Student: How does an antibody grip a surface where exposed leucines lie beside a cluster of lysines and acidic residues? That is the problem posed by this site on a winged helix-turn-helix domain-containing protein from Bacteroidales.

Target: MMDREVIGLNAGLVWNALNNSEEKLTLKGLKKVTKLKDKELYAAIGWLSREDKISIEEVEGGDLLIGLI

Starting antibody Fv: VH: QVQLVQSGAEVKKPGASVKVSCKASGYTFTKYVIEWVRQAPRQGLEWMGEIWPKWGMARLNQKFKDRVTMTRDTSTSTVYMELSSLRSEDTAVYYCARRVSDDPEDYWGQGTLVTVSS VL: DIVMTQTPLSLSVTPGQPASISCRSSQSVLDLSGTDYPYWYLHKPGQPPQLLIYEASNRGSGVPDRFSGSGSGTDFTLKISRVEAEDVGVYYCMQDLQLPYTFGGGTKVEIK

A model of the two together, with the target as the first chain:
Amino acid sequence: MMDREVIGLNAGLVWNALNNSEEKLTLKGLKKVTKLKDKELYAAIGWLSREDKISIEEVEGGDLLIGLI
Amino acid sequence: QVQLVQSGAEVKKPGASVKVSCKASGYTFTKYVIEWVRQAPRQGLEWMGEIWPKWGMARLNQKFKDRVTMTRDTSTSTVYMELSSLRSEDTAVYYCARRVSDDPEDYWGQGTLVTVSS
Amino acid sequence: DIVMTQTPLSLSVTPGQPASISCRSSQSVLDLSGTDYPYWYLHKPGQPPQLLIYEASNRGSGVPDRFSGSGSGTDFTLKISRVEAEDVGVYYCMQDLQLPYTFGGGTKVEIK
């Protein structure tokens, strides 16, 4: 069950993956690094976006490119 | 060459704890998740949880959440799985594994037999 | 939890003959982006599990092409086109779409 505690944990994983990367990551890249699947990843991104921690860009092919602000 | 080498077999009494180690080599330890899977005699495989070694963060099977602790020591490239309040049904071979999404290879430790008996 | 149900529970196969193992999940293991997350493992006595198929249909490294995986959503199949003596063991399907990750009950394959 994905509750608030789980979403917060997953947001931490995503933030750490972005912080440890030399460049912005696509959703595909984030799934590979964090092992999070789509529902978990989008919830974590929503959490980080609400906290003003990340930038979100749509790139060619409809994927998203995510970086730290 | 990637290797996961686990600690040796253990015999424990009910109510005790066991701590199994898994030493990784042949790759950058902090880069990949390590998972734990067990198999009781004549039973199937059971996923216990996983740990991100870089940050020490873990996601656990809720079945075990109050009894399992996963930790790591980056200086020795080793992860640990500790199971407390042991019961006879915890008798199993415990494996650590490095599984990577969208990757044709995974790596498994050799397994650690934990026997819980009176 | 997603339950993975394997059939049959055991197979006794003449060498060189095909084998087929079914795995059905209680919920879809298809992710929003279109990837299915069942895996197939072979577990032999005294050895750790060996990856055969990842993400429904992709063969693991060094896995002979007589092994193939197919299916989507909730229904997945592992096929062995010609069973060899080295293929003896217990086959497990597994999903890692949703926590907790879960394995099927296993299918024992024997040579008769």

Tutor: It has to cover hydrophobic side chains while accommodating both kinds of charge. Every structure and outcome here is computed, with no experimental confirmation. HC and LC mark the binder's heavy and light chains, each numbered sequentially.

Student: What happens with glutamine in place of HC Lys54, in CDR-H2?

Tutor: The lysine only grazes target Asn20. Computed binding is essentially unchanged, although glutamine hydrogen-bonds to Asn20. The starting design stays.

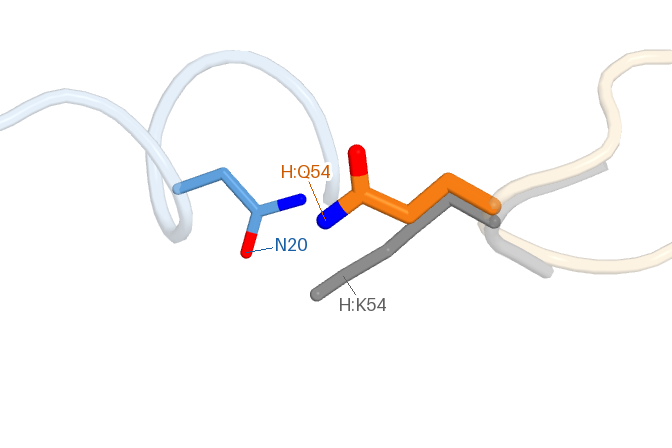
Glutamine in place of HC Lys54 near target Asn20, with the old side chain gray, the new one orange and target residues blue. Throughout, dashed lines are the polar contacts of just the one model drawn; only those that persist from model to model count as bonds in the text.

Student: And isoleucine in place of HC Met57, in the same loop?

Tutor: Methionine lies against target Leu9, Gly12 and Leu13 on a helix. This variant outperforms the start in silico and becomes the best design so far. Isoleucine touches only Leu13, and LC Leu99 gains a backbone hydrogen bond with target Met1, while contacts including HC Glu35's salt bridge to target Lys35 disappear. A less flexible side chain may help, but the contacts don't clearly explain the gain.

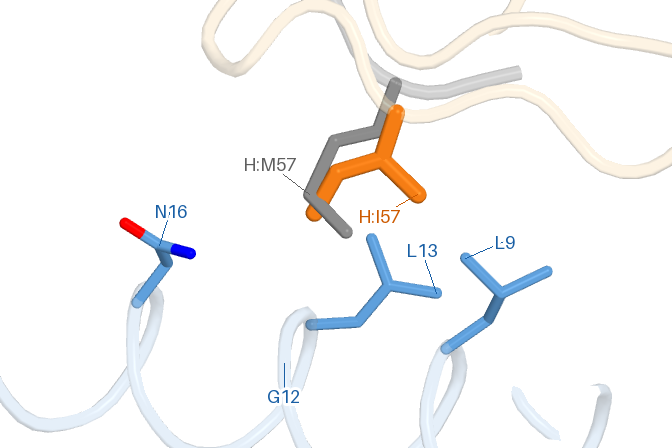
Isoleucine in place of HC Met57, with target Leu9, Gly12 and Leu13.

Student: With HC Ile57 carried forward, what about phenylalanine in place of LC Asp31, in CDR-L1?

Tutor: The aspartate rests against target Asp38 and hydrogen-bonds to its backbone, despite their like charges. Computed binding goes down sharply, and no reliable pose emerges. A bulky, nonpolar ring probably suits this polar spot poorly.

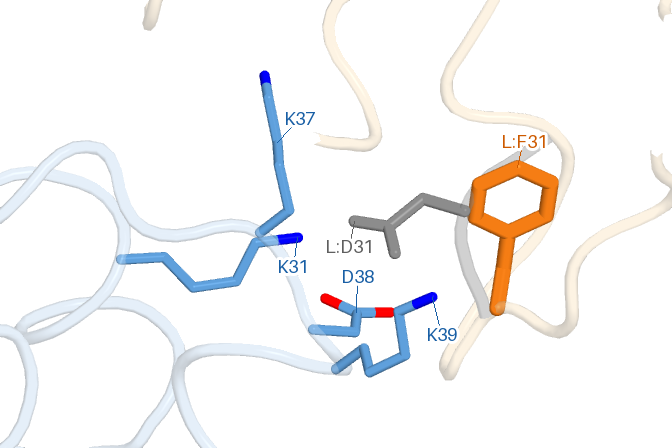
Phenylalanine in place of LC Asp31, with target Lys31 and Asp38.

Student: What does arginine in place of HC Ser101 do, in CDR-H3?

Tutor: Serine just brushes target Lys35. The variant underperforms badly in silico. Arginine contacts Lys35 and hydrogen-bonds to its backbone, but also approaches target Lys37, where repulsion may outweigh those gains.

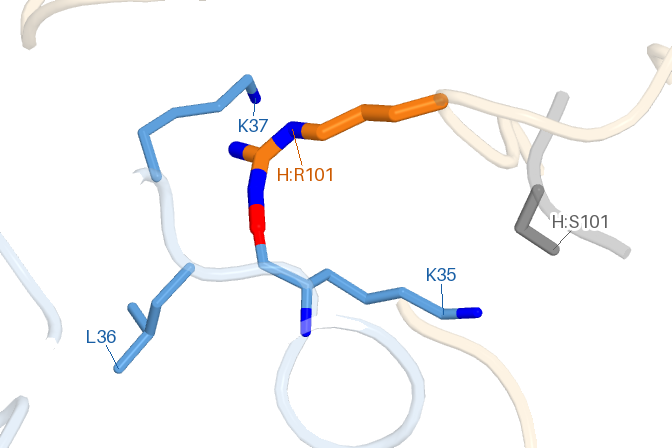
Arginine in place of HC Ser101 near target Lys35 and Lys37, with the old binder laid onto the new pose.

Student: How about isoleucine in place of LC Asp31?

Tutor: That aspartate bonds to the backbone of target Asp38. Computed binding goes down steeply. Isoleucine finds no lasting contact, and LC Ser33, Tyr37 and Asp96 each lose an interaction with target Asp38 or Lys37. The aspartate seems to support a wider polar network.

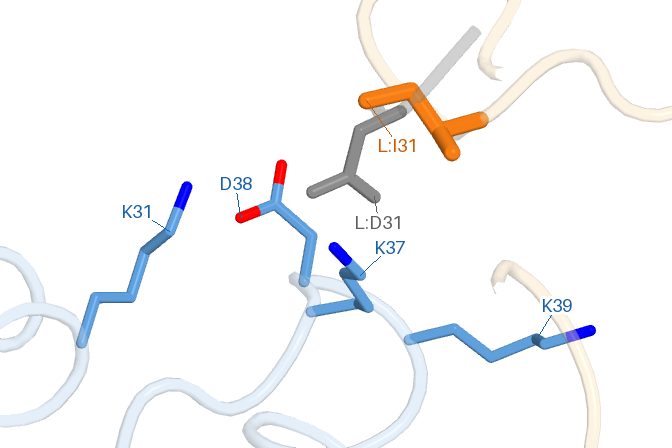
Isoleucine in place of LC Asp31, with target Lys37 and Asp38.

Student: And leucine in place of HC Ser101, which hardly reaches target Lys35?

Tutor: It underperforms in silico. Leucine meets target Lys31 and Lys37, and contacts with Lys35 return elsewhere, but hydrogen bonds to target Thr34, Asn10 and Met1 vanish. Larger side chains here may disturb how the antibody sits.

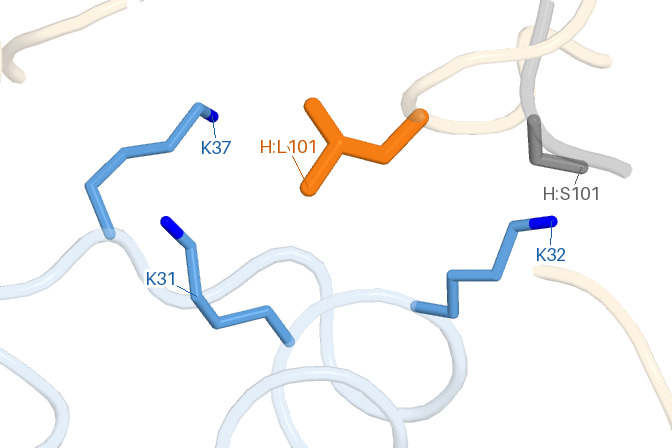
Leucine in place of HC Ser101 near target Lys31 and Lys37, with the old binder laid onto the new pose.

Student: What about asparagine in place of HC Arg59, in CDR-H2?

Tutor: Arginine hydrogen-bonds to target Asn10 and forms a salt bridge with target Glu40. Computed binding goes far down, leaving no trustworthy pose. Short, neutral asparagine presumably cannot link those partners.

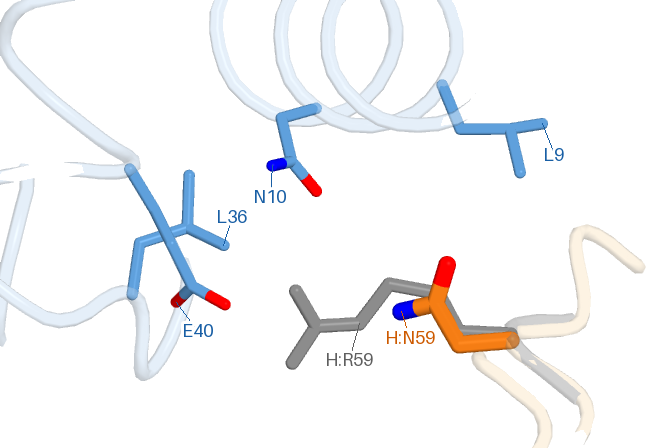
Asparagine in place of HC Arg59 near target Asn10 and Glu40, with the variant laid onto the earlier pose.

Student: And valine in place of HC Trp55, also in CDR-H2?

Tutor: Tryptophan covers target Leu13, Asn16 and Ala17. Computed binding holds about level, so tryptophan stays. Valine reaches only Asn16, but the pose shifts, bringing HC Lys31 and Tyr32 against target Val33. That may offset the lost contacts.

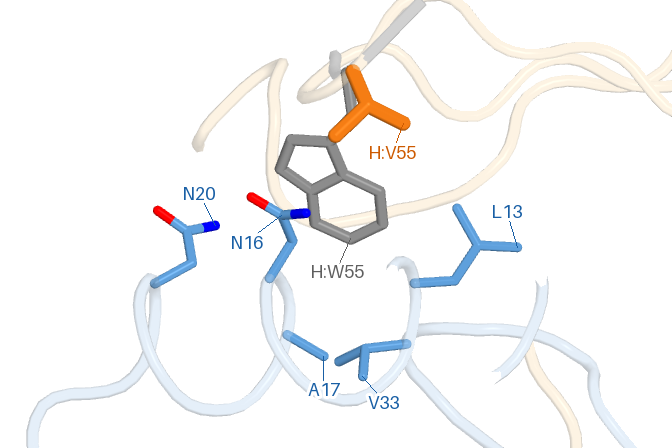
Valine in place of HC Trp55, with target Leu13, Asn16 and Ala17.

Student: What comes of leucine in place of HC Ile57, which leans on target Leu13?

Tutor: The variant underperforms the best design so far in silico. Leucine still touches Leu13, so the contacts offer little explanation; the position of the branch may matter.

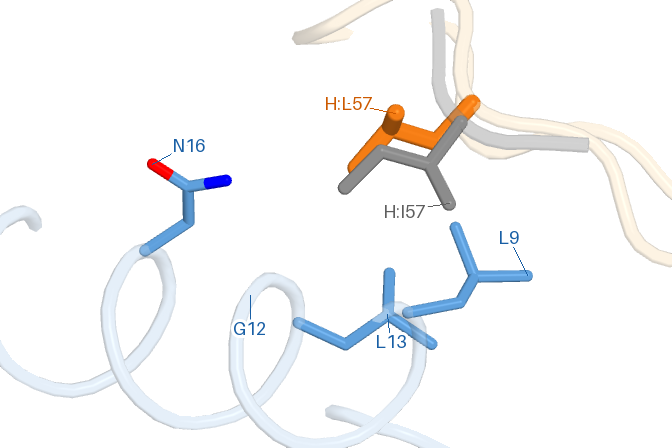
Leucine in place of HC Ile57, with target Leu9 and Leu13.

Student: How does phenylalanine in place of HC Trp52 fare?

Tutor: This CDR-H2 tryptophan sits against target Leu13 and Thr34, hydrogen-bonding to the Thr34 backbone. The two designs are comparable in silico, and tryptophan is kept. Phenylalanine loses the bond but touches both residues plus target Lys35, suggesting that aromatic packing suffices.

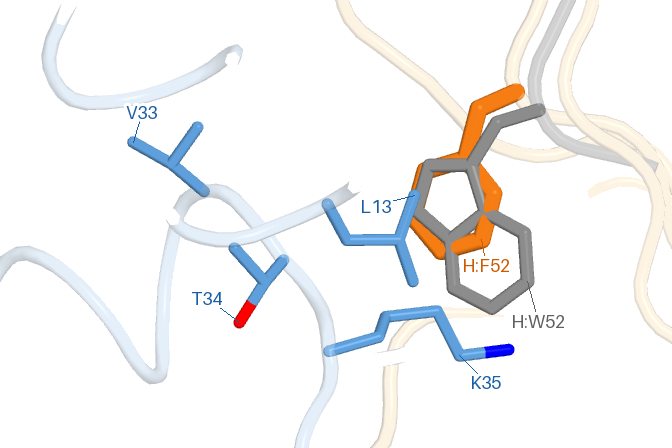
Phenylalanine in place of HC Trp52, with target Leu13, Thr34 and Lys35.

Student: And phenylalanine in place of HC Trp55, over target Leu13, Asn16 and Ala17?

Tutor: Computed binding goes down. Phenylalanine retains only Asn16, the pose moves, and hydrogen bonds to target Thr34, Asn10 and Met1 are lost. Size alone cannot explain this, since the smaller valine is tolerated.

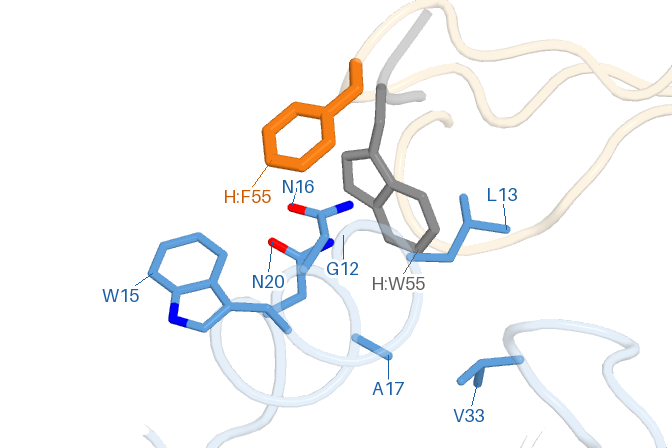
Phenylalanine in place of HC Trp55, with target Leu13, Asn16 and Ala17.

Student: What about lysine in place of HC Arg59, the partner of target Asn10 and Glu40?

Tutor: It underperforms in silico. Lysine keeps the Asn10 hydrogen bond but loses the Glu40 salt bridge. Holding both probably takes arginine's broad guanidinium group as well as its charge.

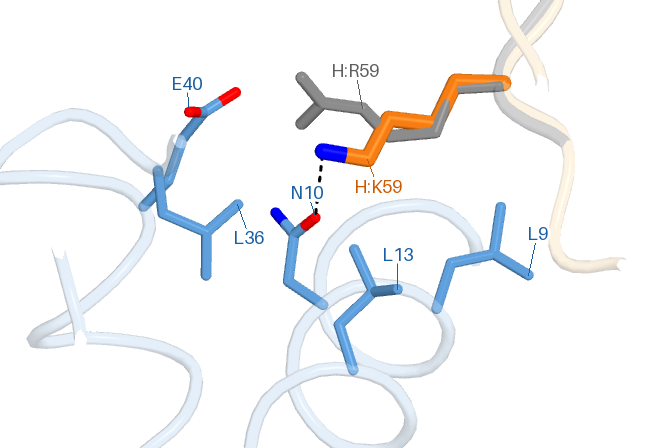
Lysine in place of HC Arg59, with target Asn10 and Glu40.

Student: In CDR-L3, what does phenylalanine in place of LC Leu99 do?

Tutor: Leucine touches target Val6 and shares a backbone hydrogen bond with target Met1. Computed binding goes down a long way. Phenylalanine loses both and merely skims target Glu40, perhaps because the ring fits poorly in leucine's space.

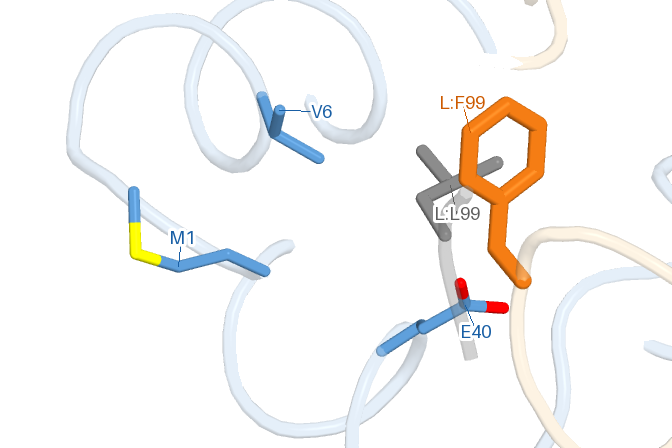
Phenylalanine in place of LC Leu99, with target Met1, Val6 and Glu40.

Student: And tryptophan in place of LC Tyr37, in CDR-L1?

Tutor: Tyrosine lies against target Lys37. The replacement underperforms in silico. Tryptophan keeps that contact, so the cause is unclear.

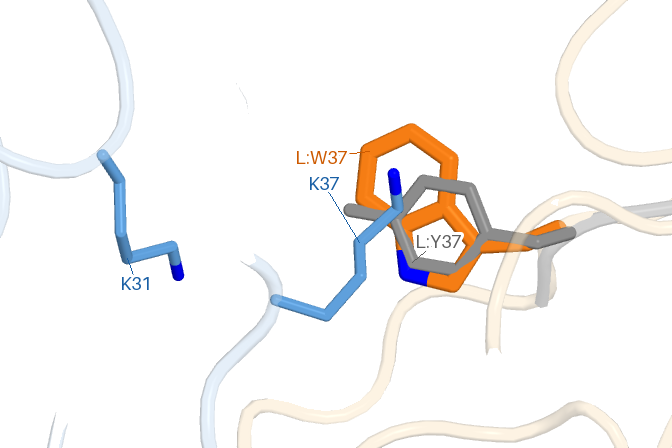
Tryptophan in place of LC Tyr37, with target Lys31 and Lys37.

Student: What happens with serine in place of HC Arg99, in CDR-H3?

Tutor: This arginine has no stable target contact now, though in the starting design it sits near target Lys35. Computed binding goes up, making this the best design so far. Serine touches and hydrogen-bonds to Lys35, and HC Val33 regains its contact with that lysine. A small hydroxyl group likely accommodates Lys35 better than another positive charge.

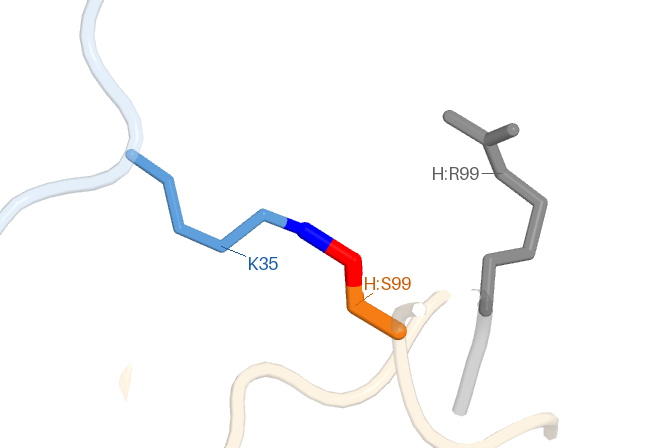
Serine in place of HC Arg99, with target Lys35.

Student: With HC Ser99 carried forward too, what about aspartate in place of LC Leu99?

Tutor: Leucine still bonds to target Met1, backbone to backbone. The variant underperforms in silico. That bond survives, so the contacts give no reason, though partly burying a charge could be costly.

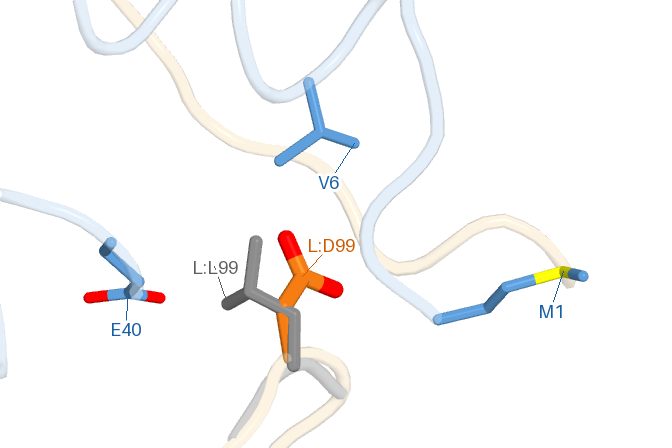
Aspartate in place of LC Leu99, with target Met1, Val6 and Glu40.

Student: How does lysine in place of HC Arg59 fare in this background?

Tutor: Arginine still links target Asn10 and Glu40. Here computed binding goes down sharply. Lysine again holds only Asn10, and HC Trp52 and Trp55 lose hydrogen bonds to target Thr34 and Asn20, respectively. Arginine may help position the whole loop.

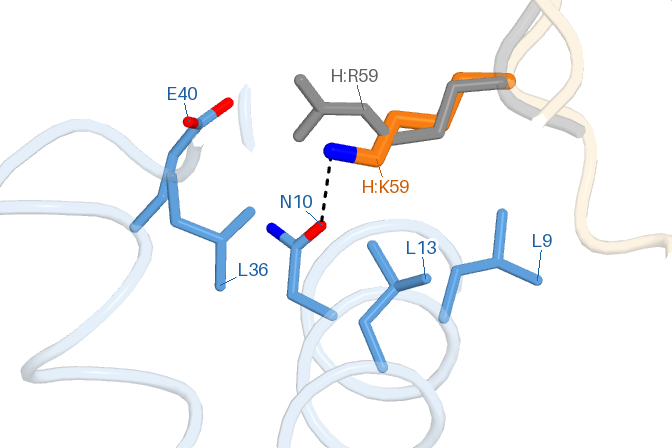
Lysine in place of HC Arg59, with target Asn10, Leu13 and Glu40.

Student: And glutamate in place of LC Asp31?

Tutor: The aspartate now forms a salt bridge with target Lys31 alongside its contacts with target Asp38. Computed binding scarcely changes, so aspartate stays. Glutamate preserves those interactions and adds contact with target Lys37, while LC Ser33 loses its bond to target Lys31. The carboxylate appears to matter more than side-chain length.

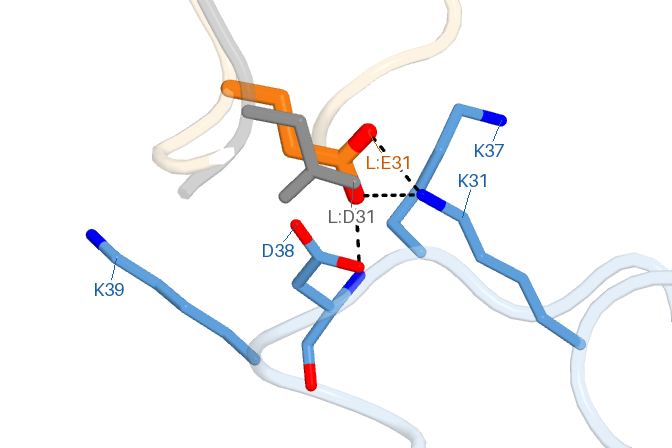
Glutamate in place of LC Asp31, with target Lys31, Lys37 and Asp38.

Student: Which design comes out best overall?

Tutor: The one with isoleucine in place of HC Met57 and serine in place of HC Arg99. It far outperforms the start in silico, and its interface is predicted with confidence.

Its sequence: VH: QVQLVQSGAEVKKPGASVKVSCKASGYTFTKYVIEWVRQAPRQGLEWMGEIWPKWGIARLNQKFKDRVTMTRDTSTSTVYMELSSLRSEDTAVYYCARSVSDDPEDYWGQGTLVTVSS VL: DIVMTQTPLSLSVTPGQPASISCRSSQSVLDLSGTDYPYWYLHKPGQPPQLLIYEASNRGSGVPDRFSGSGSGTDFTLKISRVEAEDVGVYYCMQDLQLPYTFGGGTKVEIK

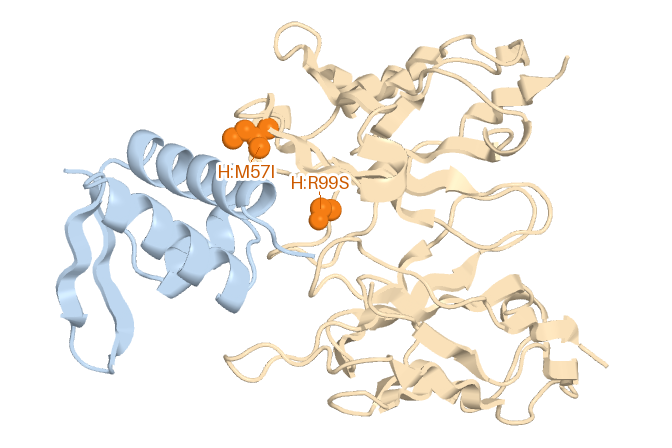
The final complex, with the target pale blue, the binder pale orange and side chains that differ from the start as orange spheres.

Student: So what does this target want from a binder?

Tutor: Around target Leu13, the predictions favor hydrophobic cover from HC Trp52, Trp55 and Ile57. Isoleucine is preferred to methionine or leucine at HC 57, either ring tried serves at HC 52, and HC 55 tolerates valine but not phenylalanine. Beside that patch, they favor HC Arg59 spanning target Asn10 and Glu40.

Along the charged stretch, they favor small, polar HC Ser99 and acidic HC Glu35 at target Lys35, LC Tyr37 and Asp96 at target Lys37, and a carboxylate at LC 31 between target Lys31 and the Asp38 backbone.

They argue against arginine at HC 99 or 101 near the target's lysines, leucine at HC 101, hydrophobic residues at LC 31, tryptophan at LC 37, phenylalanine or aspartate in place of LC Leu99, and giving up HC Arg59, even for lysine.